Researcher: The target is a chemotaxis protein from Cereibacter, possibly a single domain of it: MTAQDEMALREVLMRLATRLDRLAAVSLAIEDAVGRNIARAGALGRDAETLQKLDDLVQSLAGLGAYAAALADRVDAHQVIDTRDAKKVVQQRSLLGTLTDIEHDDVDSGIADFF

The starting antibody Fv is: VH: QVQLQESGPGLVAPSQSLSITCTVSGFSLTDYDVNWVRQPPGKGLEWLGMIEDDGSTSYNSALKSRLSISKDNSKSQVFLKMNSLHTDDTARYYCARDNGRGFDYWGQGTTVTVSS VL: DIVLTQSPASLSASVGETVTITCRASGNAINFIAWYQQKQGKSPQLLVYYADTLKDGVPSRFSGSGSGTQYSLKINSLQPDDFGSYYCQHTSLYSTFGGGTKLEIK

A model of the two together, with the target as the first chain:
């Protein structure tokens, strides 16, 4: 295990919390846009069910983010975790970067990581 | 080496539009979000908006009707446009890289004066 | 919409002293708080993120703490180079900044 694969567990949890909170905010914006379109076209029973599912999604994402942040407060500041296996399960490359990239400036530029 | 540099018009008349270009180097706009922040003379920081790595935008709700943020990934440039300028829009304008945790690199800022 | 109230607005202290700047959020910020230092005529620089995590390269005499609606930045053993303004930020999708604290060193 190298320093590249090791992250503070508190950092891992807070990055997860951040992504979940951002997803909740995006989902709320979608719910608002859908709600305006349904109001313009006249609401029906199935449209009301869809709005309820979107509301449930917003609440769930916000709750998961808050939960992850609360767990981060309970983690020992010295605790680290090996992220090698966790990195492999994330298929979306931009998400993987936000979750696992270690901040290094010019020193890491041009380094080709071997996977 | 991560760098951001703002380039703007300096002096602009009221009711006109402001256009500022943020040119970045040392990182890809497809990997990081960029935020815009302004600071009126002698005052605090005010967040204006952001553009995400995927091109999604979010804006300060008080200014949203006057703001537009866009980018050109291939030119490593982010653009801020603000319409219907007032003298209260006089400020130093910054672009900053967002690493998901905070704004870790800032440009030097460019001063825009709105004066008749 | 989270509103951040920083206090004090200005603060004077001597080299070697310890100071604390507070940031109160109008609702639970769930530790999405960052702290910045801005020296006169310069751009802000990130010091702390996630309320208590020190950015690499920032001296260990800086520390962040807090949870819920109450957050603080503490500076131990003030140095002359610590003069400037300090801002807290709520780092949600829609960011907001506190009003700032001007730190003057005697």
């Amino acid at each position: 295990m190298t320093a590249q694969d090791e992250m503070a567990l508190r950092e891992v949890l807070m990055r997860l919390a951040t992504r979940l909170d951002r997803l909740a905010a995006v989902s709320l914006a979608i719910e608002d846009a859908v709600g305006r379109n349904i109001a313009r076209a006249g609401a029906l029973g199935r449209d009301a069910e869809t709005l309820q599912k979107l509301d449930d999604l917003v609440q769930s994402l916000a709750g998961l983010g808050a939960y992850a942040a609360a767990l981060a407060d309970r983690v020992d500041a010295h605790q680290v975790i090996d992220t090698r296996d966790a990195k492999k399960v994330v298929q979306q490359r931009s998400l993987l970067g936000t979750l696992t990239d270690i901040e290094h400036d010019d020193v890491d530029s041009g380094i080709a990581d071997f996977f | 080496q991560v760098q951001l540099q703002e380039s703007g018009p300096g002096l602009v008349a009221p009711s006109q539009s402001l256009s500022i270009t943020c040119t970045v180097s040392g990182f890809s706009l497809t990997d990081y979000d960029v935020n815009w922040v302004r600071q009126p003379p002698g005052k605090g920081l005010e967040w204006l908006g952001m553009i995400e790595d995927d091109g999604s935008t979010s804006y300060n709700s008080a200014l949203k009707s006057r703001l537009s943020i866009s980018k050109d990934n291939s030119k490593s440039q982010v653009f801020l446009k603000m319409n219907s300028l007032h003298t209260d829009d006089t400020a130093r304008y910054y672009c900053a890289r967002d690493n998901g945790r905070g704004f870790d690199y800032w440009g030097q800022g460019t001063t825009v004066t709105v004066s008749s | 919409d989270i509103v951040l109230t920083q206090s004090p607005a200005s603060l004077s202290a001597s080299v070697g002293e310890t100071v604390t700047i507070t940031c109160r959020a109008s609702g639970n910020a769930i530790n999405f708080i960052a702290w910045y230092q801005q020296k006169q005529g310069k751009s802000p620089q990130l010091l702390v993120y996630y309320a208590d995590t020190l950015k690499d390269g920032v001296p260990s005499r800086f520390s962040g703490s807090g949870s819920g609606t109450q957050y603080s930045l503490k500076i131990n053993s003030l140095q002359p180079d610590d003069f400037g303004s300090y801002y807290c930020q709520h780092t949600s999708l829609y960011s907001t900044f506190g009003g700032g604290t001007k730190l003057e060193i005697k």

Modeller: Every structure and binding outcome here is a computed prediction, with no measurement behind it.

Researcher: Numbering each chain sequentially, with H: for heavy, L: for light and no prefix for the target, what do H:Arg101 to Lys and H:Tyr105 to Met do in CDR-H3?

Modeller: Computed binding stays about level, so the starting design remains the parent, the best so far. It has no reliable pose for comparison. In the candidate, H:Lys101 forms salt bridges with Glu11 and Glu103 but sits near the like-charged Arg15, while H:Met105 makes no lasting contact.

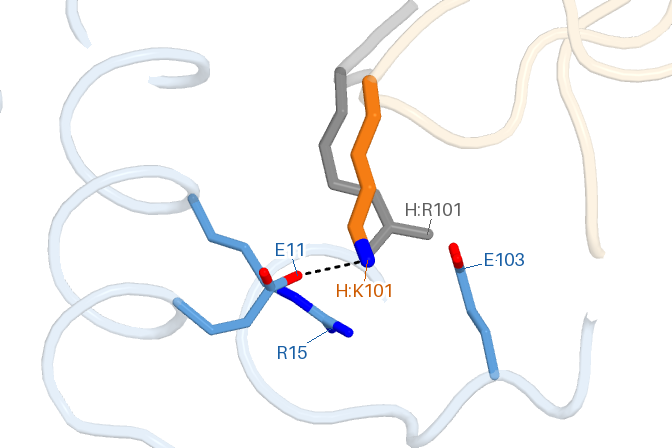
H:Arg101 to Lys near Glu11, Arg15 and Glu103, with the old side chain gray, the new one orange and target residues blue. In every panel, a dashed line is a polar contact in that particular model; some don't hold up in repeat predictions, and the text doesn't count them.

Researcher: What about H:Asp98 to Glu in CDR-H3, with L:Tyr49 to His in the framework?

Modeller: A predicted loss. Neither parent nor candidate docks convincingly, so contacts cannot explain it.

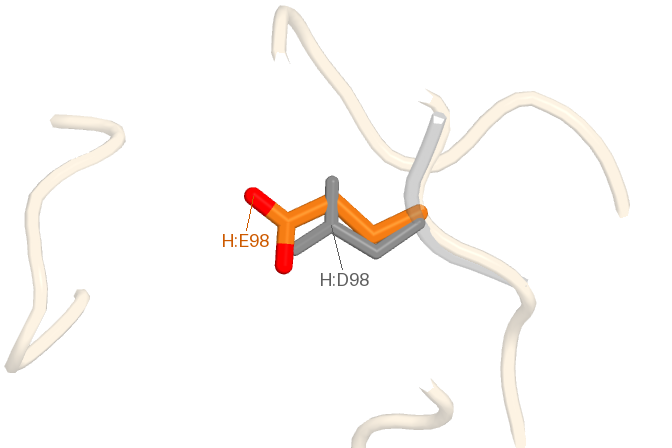
H:Asp98 to Glu, with the old binder laid onto the new pose and no target residue close enough to draw.

Researcher: And L:Ile30 to Trp in CDR-L1, with L:Ser92 to Tyr in CDR-L3?

Modeller: Computed binding goes down. Both substitutions add aromatic bulk, but the pose stays too uncertain to say whether crowding is responsible.

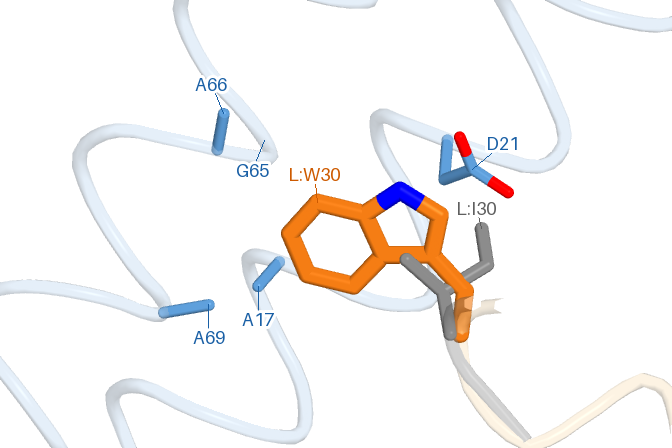
L:Ile30 to Trp near Ala17, Asp21, Gly65, Ala66 and Ala69, with the old binder laid onto the new pose.

Researcher: Suppose we combine H:Tyr105 to Glu with L:Phe32 to Tyr in CDR-L1.

Modeller: That is a predicted loss too. The added charge and hydroxyl bring no settled pose, leaving the cause unclear.

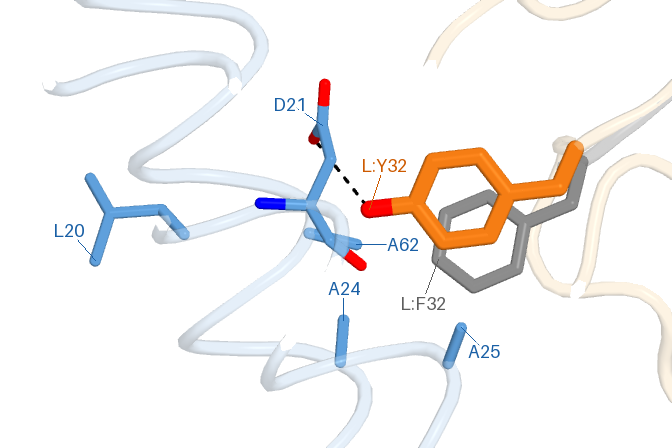
L:Phe32 to Tyr near Leu20, Asp21, Ala24, Ala25 and Ala62, with the old binder laid onto the new pose.

Researcher: How do H:Ser58 to Ala in CDR-H2 and L:Tyr50 to Trp in CDR-L2 fare?

Modeller: Computed binding goes up, and this candidate becomes the parent. A definite pose emerges, with L:Trp50 lying against Glu11, Met14 and Arg15. Its broad ring plausibly suits the methionine and the hydrocarbon stems of the charged residues. H:Ala58 has no stable contact, though the pairing leaves its contribution unknown.

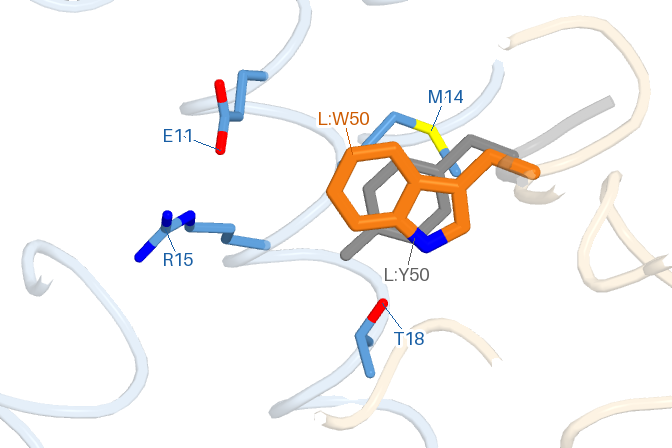
L:Tyr50 to Trp beside Glu11, Met14, Arg15 and Thr18.

Researcher: What follows from L:Ile30 to Leu with L:Phe32 to Arg?

Modeller: A large predicted loss. In the parent, L:Ile30 rests on Ala66, and L:Phe32 covers Met14, Ala17, Thr18 and Asp21. The candidate has no dependable pose. Arginine may be a poor fit for that partly nonpolar patch, even with Asp21 nearby.

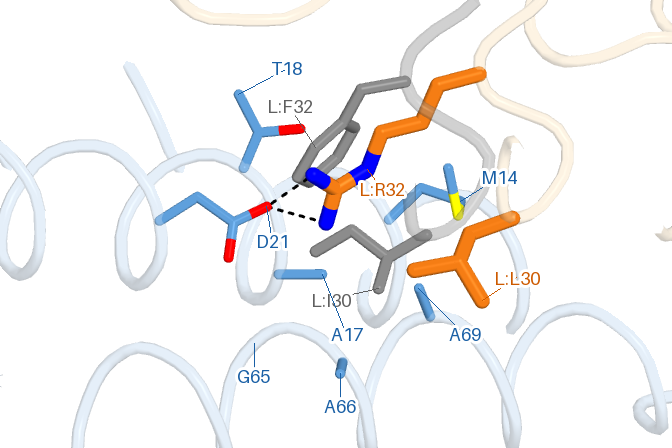
L:Phe32 to Arg and L:Ile30 to Leu near Met14, Ala17, Thr18, Asp21 and Ala66.

Researcher: And H:Arg101 to Lys with L:Phe32 to Leu?

Modeller: Computed binding goes up sharply, and both substitutions carry forward. H:Lys101 keeps the arginine's salt bridge to Glu11 and its proximity to Arg15. L:Leu32 covers less than the phenylalanine, just Thr18 and Asp21, and the pose shifts. L:Asn31 now meets Met14, L:Trp50 hydrogen-bonds to Thr18, and L:Asp52 escapes the like charge of Asp73. The smaller leucine may let its neighbors settle, but its effect is not isolated.

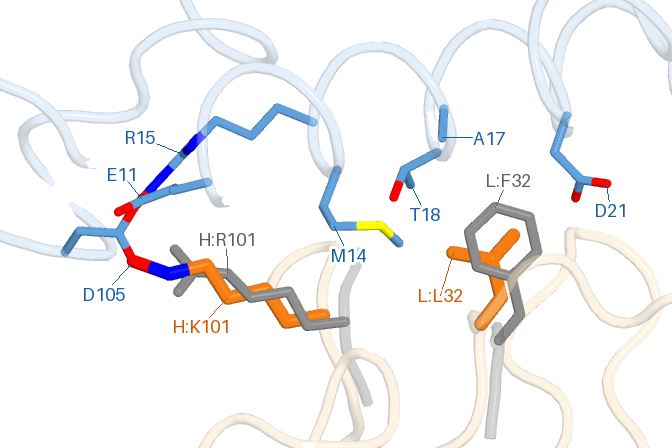
L:Phe32 to Leu and H:Arg101 to Lys near Glu11, Met14, Arg15, Thr18 and Asp21.

Researcher: In CDR-L3, what about L:Ser92 to Glu and L:Leu93 to Gly?

Modeller: Computed binding goes down steeply. The parent's L:Ser92 hydrogen-bonds to Asp21 and L:Leu93 leans on Ala25, whereas the candidate's pose is uncertain. Glutamate probably repels Asp21, and glycine has no side chain to pack.

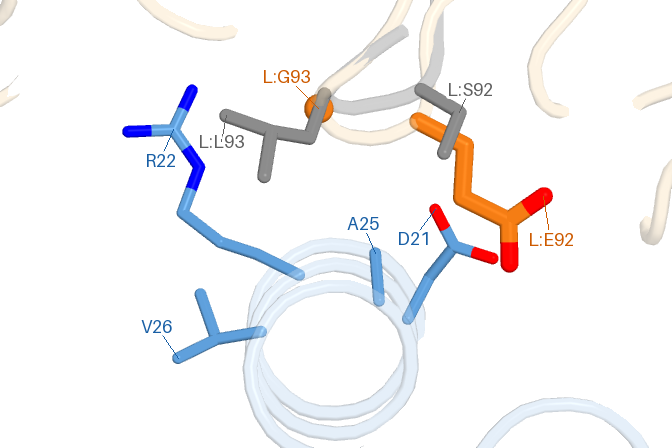
L:Leu93 to Gly and L:Ser92 to Glu near Asp21, Arg22, Ala25 and Val26, with the candidate laid onto the parent's pose.

Researcher: Take L:Asn31 to Asp, L:Trp50 to Phe and L:Leu93 to Asn together.

Modeller: The predicted loss is large, and no clear pose survives. L:Asn31 donates a hydrogen bond to Asp73 in the parent, which aspartate would likely repel. Phenylalanine lacks the ring NH that tryptophan can offer Thr18, and asparagine is a polar replacement against Ala25. Any of these could matter.

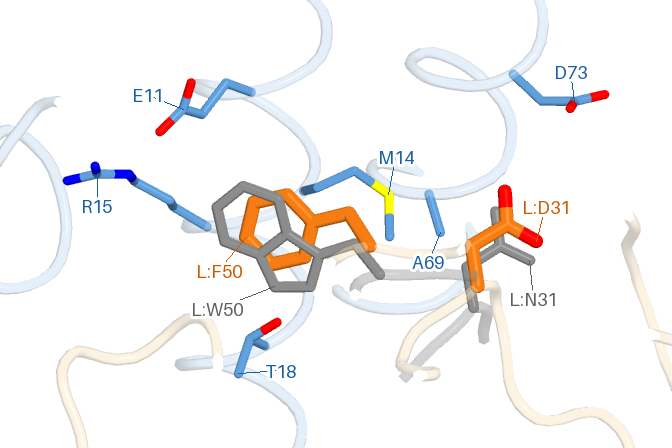
L:Trp50 to Phe and L:Asn31 to Asp near Glu11, Met14, Arg15, Thr18 and Asp73.

Researcher: What do H:Asp98 to Trp and, in CDR-L3, L:Tyr94 to Trp give?

Modeller: Computed binding is essentially unchanged, so the parent stays. H:Trp98 grazes Thr18 and Arg22, where the aspartate had no steady partner. L:Trp94 extends the tyrosine's Ala25 contact to Ala29, and L:Leu93 reaches Arg22. The extra contact brings no evident benefit.

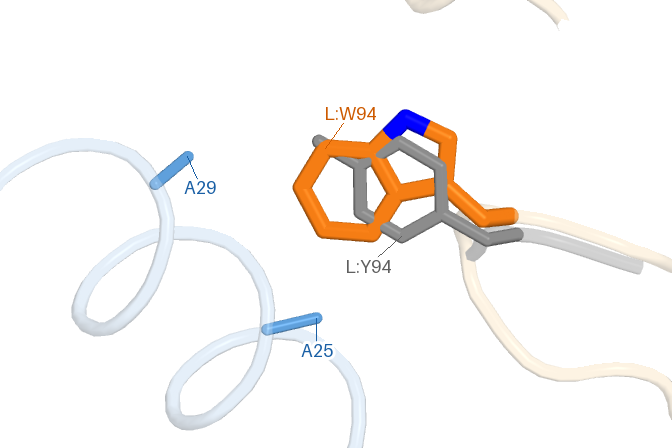
L:Tyr94 to Trp beside Ala25 and Ala29.

Researcher: And H:Asn99 to Tyr in CDR-H3, with L:Ile30 to Leu?

Modeller: A predicted loss. H:Asn99's backbone hydrogen bond to His104 gives way to tyrosine packing against Gly97, Thr98 and Ile102, and bonding to the Thr98 backbone. L:Leu30 keeps Ala66 but trades Asp21 for Gly65. The pose moves, perhaps to a poorer overall fit.

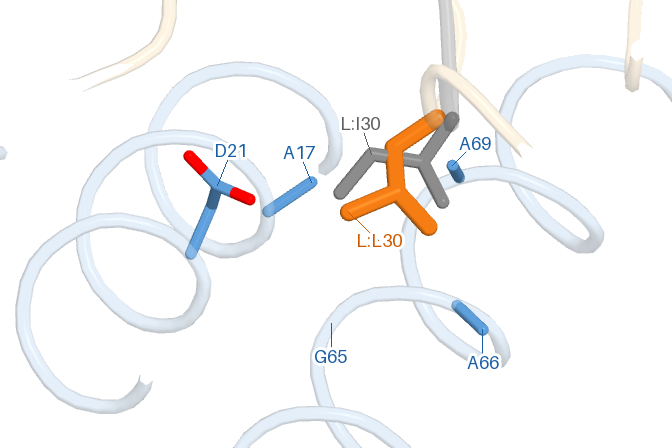
L:Ile30 to Leu near Ala17, Asp21, Gly65, Ala66 and Ala69.

Researcher: How about L:Leu32 to Asn, L:Leu93 to Met and L:Tyr94 to Trp?

Modeller: Computed binding goes down a long way. L:Asn32 hydrogen-bonds to Thr18 but leaves Asp21, L:Met93 moves from Ala25 to Arg22 and Val26, and L:Trp94 spreads over Ala25, Val26 and Ala29. In the shifted pose, L:Ile30 gains Ala17, but the hydrogen bonds from L:Trp50 to Thr18 and L:Ser92 to Asp21 disappear. Those losses may outweigh the new packing.

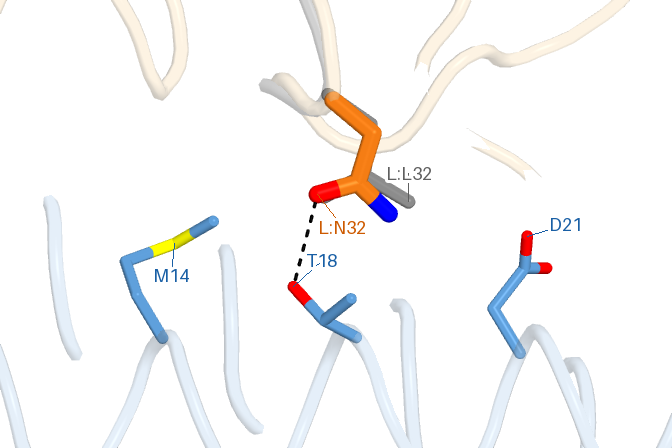
L:Leu32 to Asn beside Met14, Thr18 and Asp21.

Researcher: What happens with H:Asp31 to Asn in CDR-H1, H:Glu52 to Asn in CDR-H2 and L:Asp52 to Gln in CDR-L2?

Modeller: A predicted gain, making this the parent. H:Asn31 loses the aspartate's faint contact with Glu103 and His104. H:Asn52 only brushes Arg22 and L:Gln52 rests against Arg10, where both had salt bridges, and H:Lys101 loses its bridge to Glu11. Meanwhile H:Tyr32 gains a hydrogen bond to Glu103, and L:Leu93 packs against Arg22. Removing negative charge near Glu103 may help, but the contacts only partly explain the result.

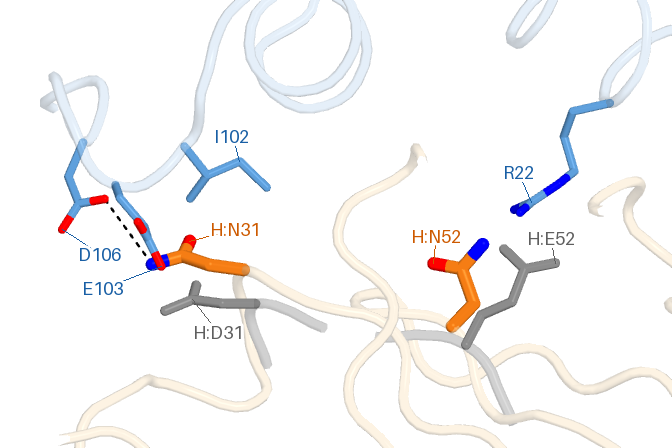
H:Asp31 to Asn and H:Glu52 to Asn near Arg22, Ile102, Glu103 and Asp106.

Researcher: And L:Ser92 to Glu with L:Tyr94 to Ser?

Modeller: Computed binding goes down sharply. Serine's hydrogen bond to Asp21 is replaced by glutamate pressed against that same acid, which suggests repulsion. L:Ser94 also gives up the tyrosine's light touch on Ala25 and Ala29.

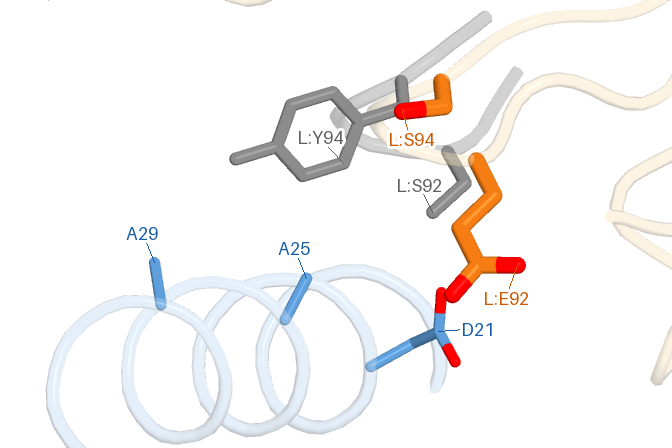
L:Ser92 to Glu and L:Tyr94 to Ser near Asp21, Ala25 and Ala29.

Researcher: What about H:Asn31 to Glu with L:Leu93 to Lys?

Modeller: A large predicted loss. L:Lys93 keeps Ala25 but loses Arg22, possibly through like-charge repulsion. H:Glu31, like the asparagine, has no lasting contact, yet neighboring H:Tyr32 loses its hydrogen bond to Glu103, perhaps because an acid is back nearby.

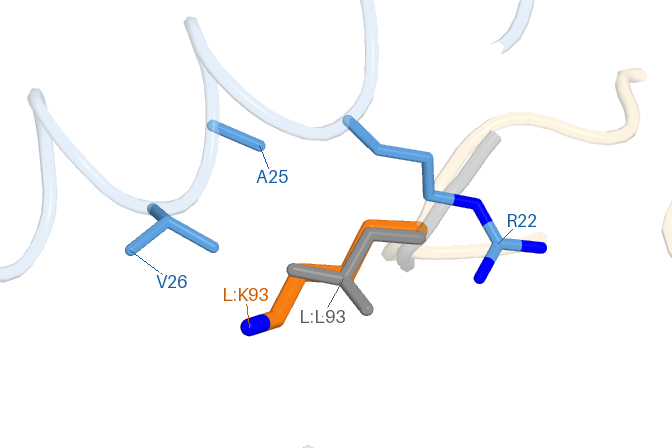
L:Leu93 to Lys beside Arg22, Ala25 and Val26.

Researcher: Which design comes out best overall?

Modeller: The one carrying H:Asp31 to Asn, H:Glu52 to Asn, H:Ser58 to Ala, H:Arg101 to Lys, L:Phe32 to Leu, L:Tyr50 to Trp and L:Asp52 to Gln. It shows a large predicted gain over the start, with a confidently modelled interface: VH: QVQLQESGPGLVAPSQSLSITCTVSGFSLTNYDVNWVRQPPGKGLEWLGMINDDGSTAYNSALKSRLSISKDNSKSQVFLKMNSLHTDDTARYYCARDNGKGFDYWGQGTTVTVSS VL: DIVLTQSPASLSASVGETVTITCRASGNAINLIAWYQQKQGKSPQLLVYWAQTLKDGVPSRFSGSGSGTQYSLKINSLQPDDFGSYYCQHTSLYSTFGGGTKLEIK

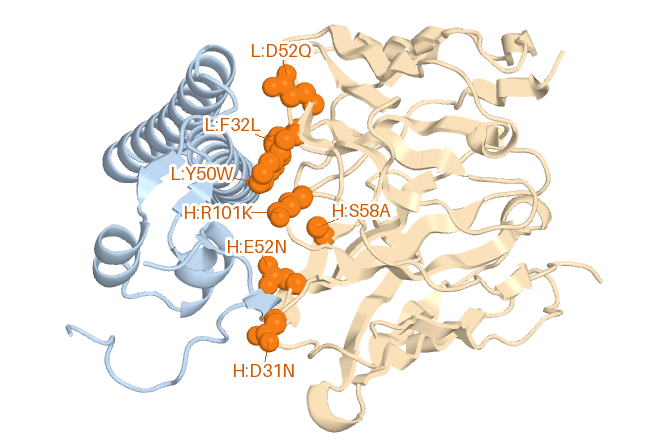
The final complex, with the target pale blue, the binder pale orange and side chains that differ from the start as orange spheres.

Researcher: So what does this target want from a binder?

Modeller: The predictions favor light-chain packing along the helical face from Arg10 to Ala25. That means tryptophan at L:50 across Glu11, Met14 and Arg15, and aliphatic side chains at L:Ile30 against Asp21 and Ala66, L:Leu32 against Thr18 and Asp21, and L:Leu93 against Arg22 and Ala25. They also favor neutral hydrogen-bond partners: L:Trp50 for Thr18, L:Ser92 for Asp21, L:Asn31 for Asp73, L:Thr53 for Arg10 and H:Tyr32 for Glu103. The heavy chain supplies salt bridges, from H:Asp33 to Arg22, H:Arg97 to Glu103 and H:Lys101 to the target's Asp101.

They disfavor acids at L:31, L:92 and H:31, polar or charged replacements at L:32 and L:93, and leucine at L:30. Since substitutions always come in groups, these preferences are inferences, and extra contacts alone do not guarantee better computed binding.